A binder that settles on a mixed protein surface has to solve two chemical problems at once: it must shield nonpolar groups from water, and it must offer new partners to the polar groups it covers. The site considered here, on a DUF7344 domain-containing protein from Halobacteriales, is such a surface.

The target sequence is: MVADIRSDDRRRRALARLAETERALPVSDLARQVAATERDEGVDDVPTDAVDTVRRDLFETHLPKLTATEVVDYDSQVGTVELATDDERLFADNGS

The starting design, an 86-residue minibinder, is: PSLPERIFEVVKEVFEELKKRKLLEFVFGPENLHIAKNFERVMYNDMKLFEKAMKEGDEEKANNVLTFLVYMILGTLREIEKKRNQ

Here is the predicted structure of the unmutated complex.
Amino acid sequence: MVADIRSDDRRRRALARLAETERALPVSDLARQVAATERDEGVDDVPTDAVDTVRRDLFETHLPKLTATEVVDYDSQVGTVELATDDERLFADNGS
Amino acid sequence: PSLPERIFEVVKEVFEELKKRKLLEFVFGPENLHIAKNFERVMYNDMKLFEKAMKEGDEEKANNVLTFLVYMILGTLREIEKKRNQ
Repeated sequence: MVADIRSDDRRRRALARLAETERALPVSDLARQVAATERDEGVDDVPTDAVDTVRRDLFETHLPKLTATEVVDYDSQVGTVELATDDERLFADNGS
Repeated sequence: PSLPERIFEVVKEVFEELKKRKLLEFVFGPENLHIAKNFERVMYNDMKLFEKAMKEGDEEKANNVLTFLVYMILGTLREIEKKRNQ
């Protein structure tokens, strides 16, 4: 599971962005930033369809795993996500 | 019942069926049963949040919570389908 979490490029990009922000980020904003990175475009230049595609993929494919593993905390009432864990399985080189 | 309440009943029905058939354990694998349990805890917590938002008449929060519950279920169904095709 930990290796599976680390194996997906989109998932790694989303987690890196959350680590940089260090606070809750609307999932739509996260999706926009991930889409911008994937397309090598400015965030303001990403088409809405591209953002929606990444957002849907984050919700359907990645949030279930990331939430279930407590890697992120998703606040479904307001639609924000943030890093929620120092789960040592994600940090396996930590000597545990 | 309202449309959000009807959707919520379907979400509950699908989730209970996933549990009965041990499909969460299938999706996450036998070495990750703790993840399947955490998935269940998240689902139950957000189901309570939906019910609370509906009781309070807060349609925006209720719809946001319901949308997440729907995506959790749809994502799981997609993973089941992928794993069966392996």

The target presents a helical stretch from F59 to T69, then E70, a strand bearing Y74, and a loop containing S76 and Q77. The binder meets them with its third and fourth helices. Structures and outcomes alike are computed predictions, unconfirmed by experiment. Each candidate is made from the best design so far, and its changes are kept only if it does better.

The first candidate carries F68L, and the predicted effect on binding is strongly detrimental. Binder F68, on helix 4, rests against target Y74 and S76, whereas the leucine version cannot be placed reliably on the target. A smaller, nonaromatic side chain apparently cannot stand in for the ring.

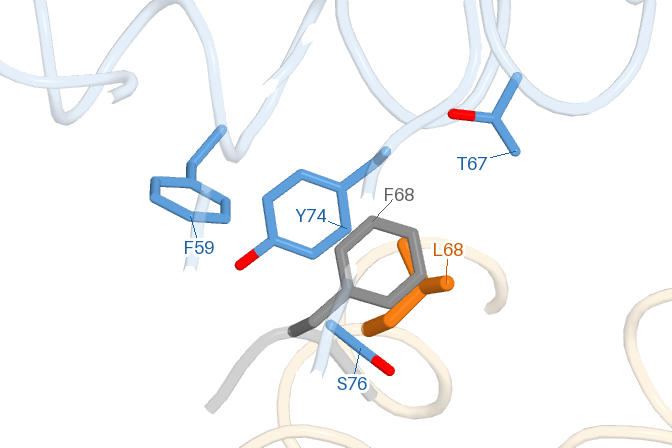
F68L, with the old side chain in gray, the new one in orange, and target F59, T67, Y74 and S76 in blue. In every panel, a dashed line is a polar contact in that particular model; the text goes by what most predictions agree on, which may be fewer bonds.

With N64H and G75R, predicted binding deteriorates sharply. Binder N64 hydrogen-bonds to the backbone of target Q77, and binder G75 only grazes target E60. The candidate has no dependable bound structure, so a lost hydrogen bond cannot be told apart from a poorly accommodated arginine.

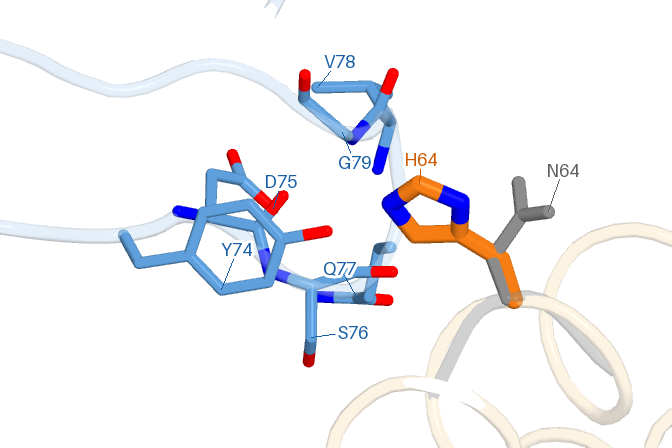
N64H, overlaid on the earlier pose, beside target residues Y74 to G79.

The next changes are N64T and F68V, and the modelled hold on the target is far looser. No convincing complex emerges. Threonine may be too short to reach the backbone of target Q77, and valine lacks the ring that lies against target Y74.

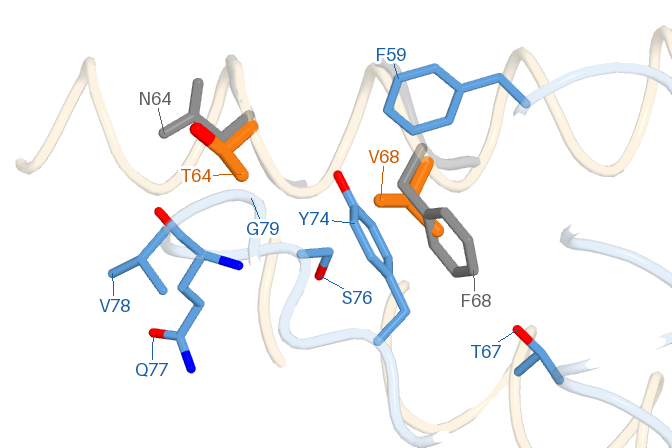
F68V and N64T, overlaid on the earlier pose, near target F59, T67, Y74, S76 and Q77.

Set against the best design so far, R78F is about the same in predicted binding. Binder R78 forms a salt bridge with target E60, while phenylalanine finds no lasting partner. Elsewhere, binder N38 gains a hydrogen bond to the backbone of target T67. The salt bridge seems dispensable or readily offset, but with no gain the arginine stays.

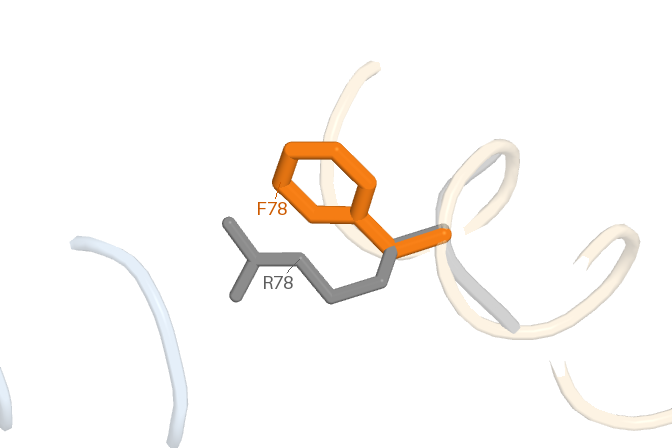
R78F, with the old binder overlaid on the new pose and no target residue close enough to draw.

For F39Y with V42L, the computed outcome is negative. Both helix 3 residues keep their partners and add others: Y39 touches target P64 as well as A68, and L42 touches target A68 as well as T67. Binder F68 also reaches target P64. These added contacts do not explain the decline.

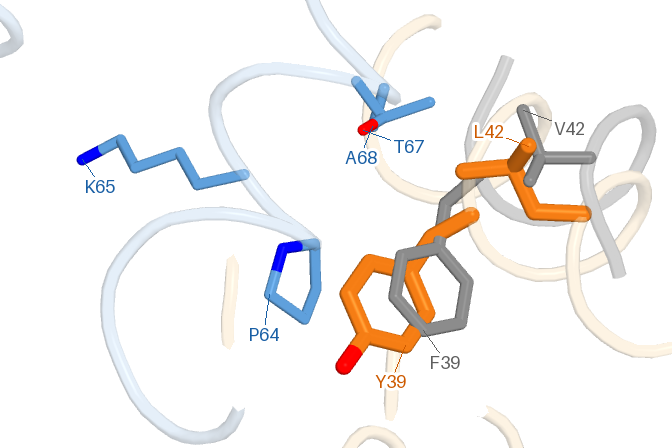
F39Y and V42L beside target P64, K65, T67 and A68.

The predicted effect of I35N is roughly neutral. Binder I35 lies against target A68 and T69, and asparagine retains only T69. Meanwhile binder N38 bonds to the backbone of target T67, and binder E79 pairs with target K65. These polar gains may balance the lost nonpolar contact, and the change is not kept.

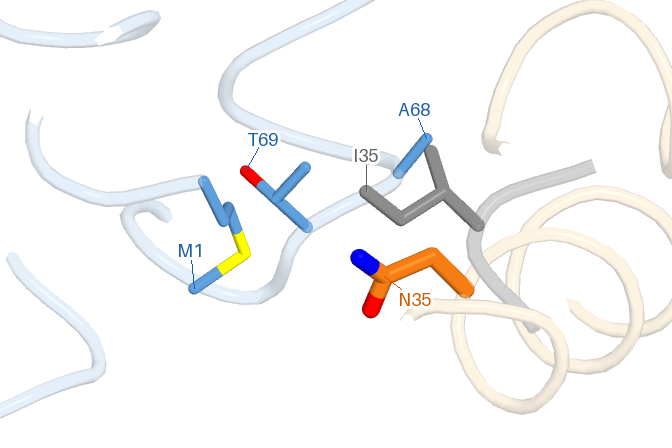
I35N near target M1, A68 and T69.

When F68V is combined with M72Q, expected binding falls steeply. The original residues cover target Y74 and S76 and target P64, respectively, and the candidate finds no reliable placement. Shrinking one nonpolar side chain and making the other polar plausibly leaves too little to bury.

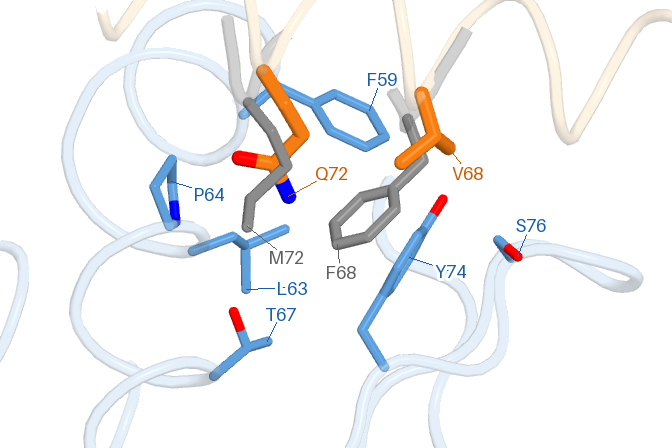
F68V and M72Q with target F59, L63, P64, T67, Y74 and S76.

Under F68E alone, the modelled hold is much looser. Glutamate replaces the ring next to target Y74 and S76, and the bound arrangement becomes uncertain. Taking a carboxylate out of water is costly, which probably compounds the loss of aromatic surface.

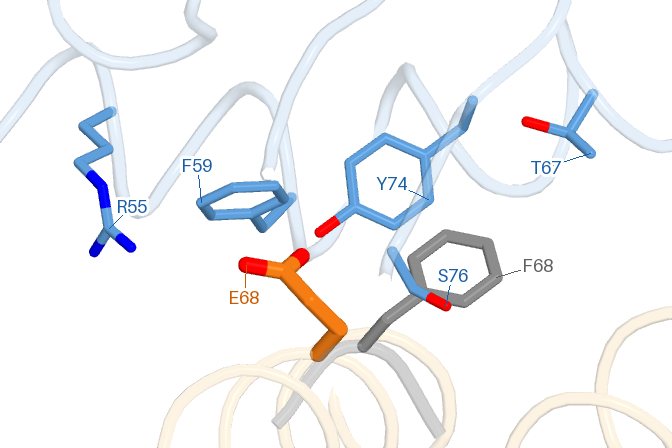
F68E among target R55, F59, T67, Y74 and S76.

The candidate with L49E and F68E is predicted to be far inferior to the best design so far, still the starting sequence. Binder L49 ordinarily leans on target Q77, but here again no trustworthy complex is obtained. Since F68E does comparable damage alone, little can be learned about position 49.

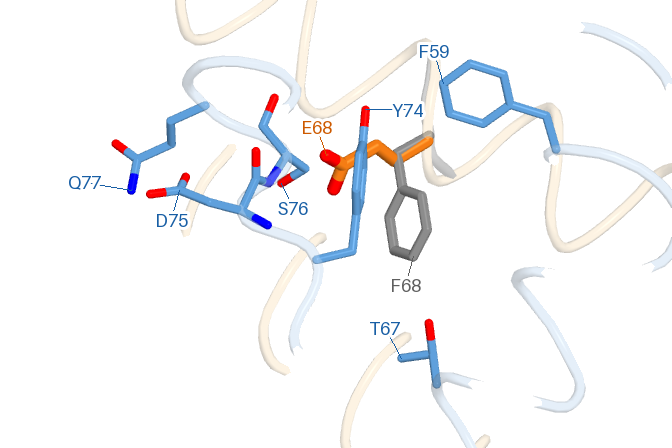
F68E, overlaid on the earlier pose, near target F59, T67, Y74, S76 and Q77.

For I35V with F68W, the computed outcome is positive. Valine preserves the contacts of isoleucine with target A68 and T69. Tryptophan keeps target Y74 and S76 and extends to F59, L63, P64 and T67, so its larger ring system spans the target's helix, strand and loop. That reach is the likelier source of the gain, although neither change is tested alone. Both are carried forward.

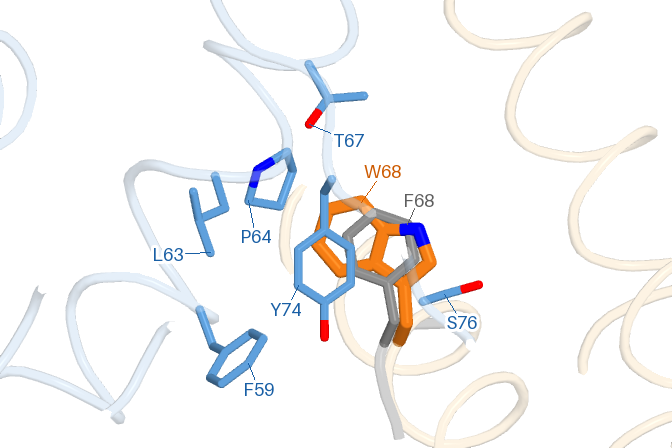
F68W against target F59, L63, P64, T67, Y74 and S76.

Together, R41K and L49E have a strongly detrimental predicted effect. In the best design so far, binder R41 forms a salt bridge with target E70, which lysine fails to maintain despite its like charge. Binder E49 stays against target Q77 and adds a hydrogen bond to it. Helix 4 gains contacts with target F59, E60 and T67, but on helix 3, V35 loses target A68, N38 loses its bond to that residue's backbone, and V42 loses target T67. The pattern suggests that loosening helix 3 costs more than the new contacts repay.

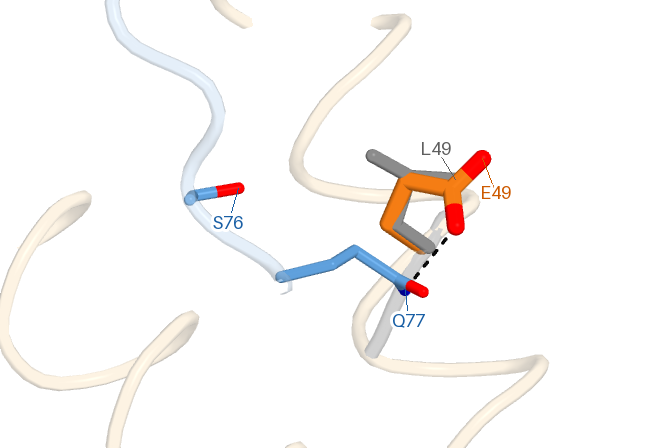
L49E beside target S76 and Q77.

With R41N and G75K, predicted binding deteriorates greatly. No bound structure can be assigned with confidence. Asparagine cannot reproduce the salt bridge to target E70, and lysine brings no evident rescue despite the nearby target E60. Either change could be responsible.

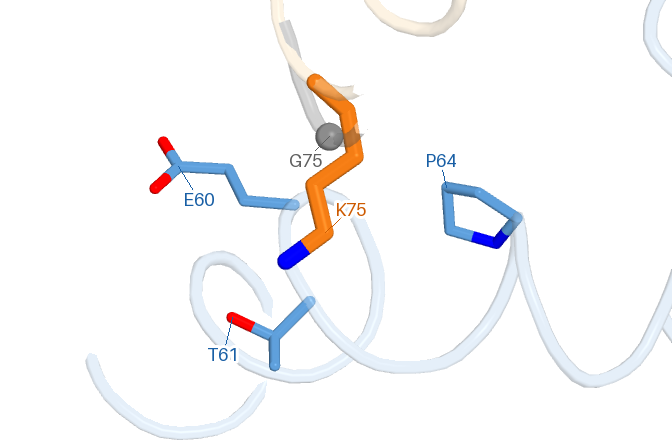
G75K near target E60, T61 and P64.

The changes V65T and W68F leave the modelled hold looser. Binder V65 touches target S76 and Q77, whereas threonine hydrogen-bonds to S76 and gives up Q77. Phenylalanine withdraws from target F59, L63 and P64, and the new hydrogen bond apparently does not make up for the lost packing.

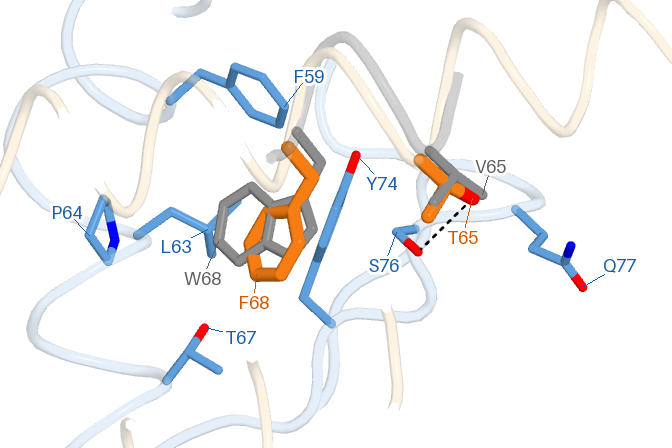
W68F and V65T with target F59, L63, P64, Y74, S76 and Q77.

Compared with the best design so far, the candidate bearing L49K and W68F is inferior in predicted binding. Lysine lies against target Q77 as leucine does, and binder N38 gains a bond to the backbone of target T67. Phenylalanine once more leaves target F59, L63 and P64, a recurring loss that points toward the smaller ring as a cause.

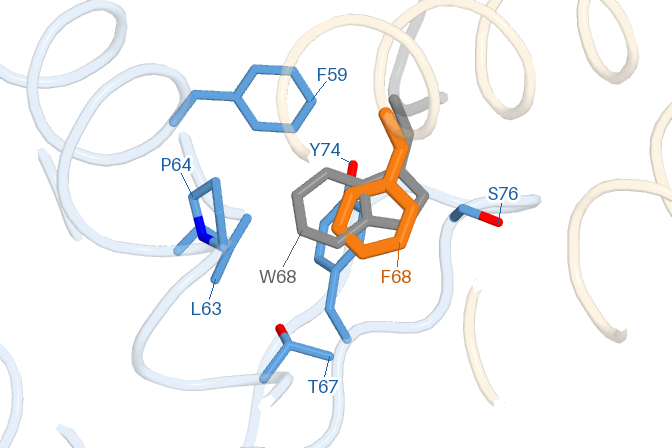
W68F against target F59, L63, P64, T67, Y74 and S76.

For A53D, the computed outcome is positive. Alanine at this helix 3 position has no consistent contact, while aspartate hydrogen-bonds to target Q77. A carboxylate is a natural acceptor for a glutamine's amide hydrogens, and this one is added without sacrificing another contact. The gain belongs to this single change, which is carried forward.

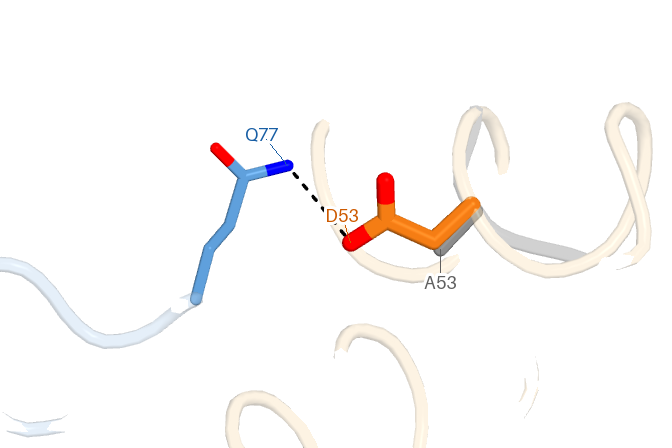
A53D beside target Q77.

The predicted effect of V65I with W68F is strongly detrimental. Isoleucine still touches target S76 and Q77, but the main-chain hydrogen bond between binder position 65 and target S76 disappears. Phenylalanine loses target L63 and P64. Binder N64 also stops packing against target Q77, and binder R78 loses its salt bridge, although binder N38 and T67 gain contacts with target T67 and F59, respectively. The bulkier isoleucine may disturb the close approach to the loop, adding to the cost of the smaller ring.

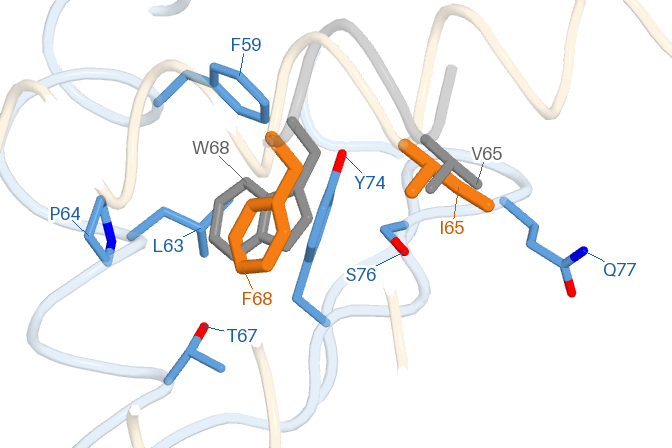
W68F and V65I with target F59, L63, P64, Y74, S76 and Q77.

With L18I and G75W, predicted binding improves. Binder position 18, on helix 1, has no persistent target contact in either form. Where glycine merely brushes target E60, W75 lies against target T61, P64 and K65 and hydrogen-bonds to the T61 backbone, while the salt bridge from binder R78 to target E60 is lost. An indole offers a broad, uncharged face and a hydrogen-bond donor, which may suit this spot better than arginine or lysine. A contribution from L18I cannot be excluded, and both changes are kept.

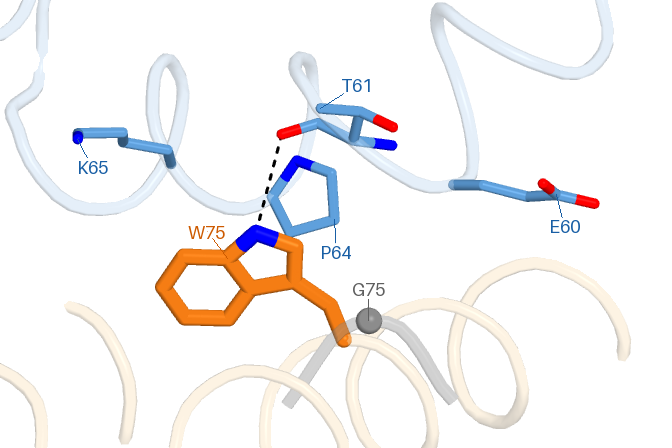
G75W against target E60, T61, P64 and K65.

The best design overall combines L18I, I35V, A53D, F68W and G75W. Its interface is modelled with confidence, and it is predicted to bind far better than the starting design.

Its sequence is: PSLPERIFEVVKEVFEEIKKRKLLEFVFGPENLHVAKNFERVMYNDMKLFEKDMKEGDEEKANNVLTWLVYMILWTLREIEKKRNQ

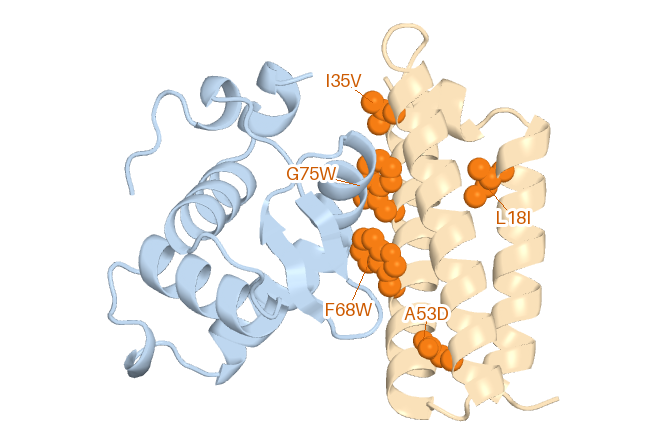
The final complex, with the target in pale blue, the binder in pale orange, and side chains that differ from the start as orange spheres.

Against this target, the predictions favor large aromatic side chains along binder helix 4: W68 between the target's helix and Y74, Y71 against target F59 and E60, and W75 over target T61, P64 and K65. On helix 3, the favored design keeps nonpolar V35, F39 and V42 against target T67 to T69, with N38 bonded to the target backbone and R41 paired with target E70. The target's S76 and Q77 are served by hydrogen bonds from binder D46, D53, N64 and the backbone of V65, with L49 packed alongside.

The clearest thing to avoid is a smaller aliphatic or acidic residue at binder position 68. With less certainty, because the changes come in pairs, the predictions also disfavor positive charge at 75, enlarging 39 and 42 together, and replacing R41, N64 or V65. Binder positions 35 and 78 appear more forgiving, and the salt bridge to target E60 need not be preserved.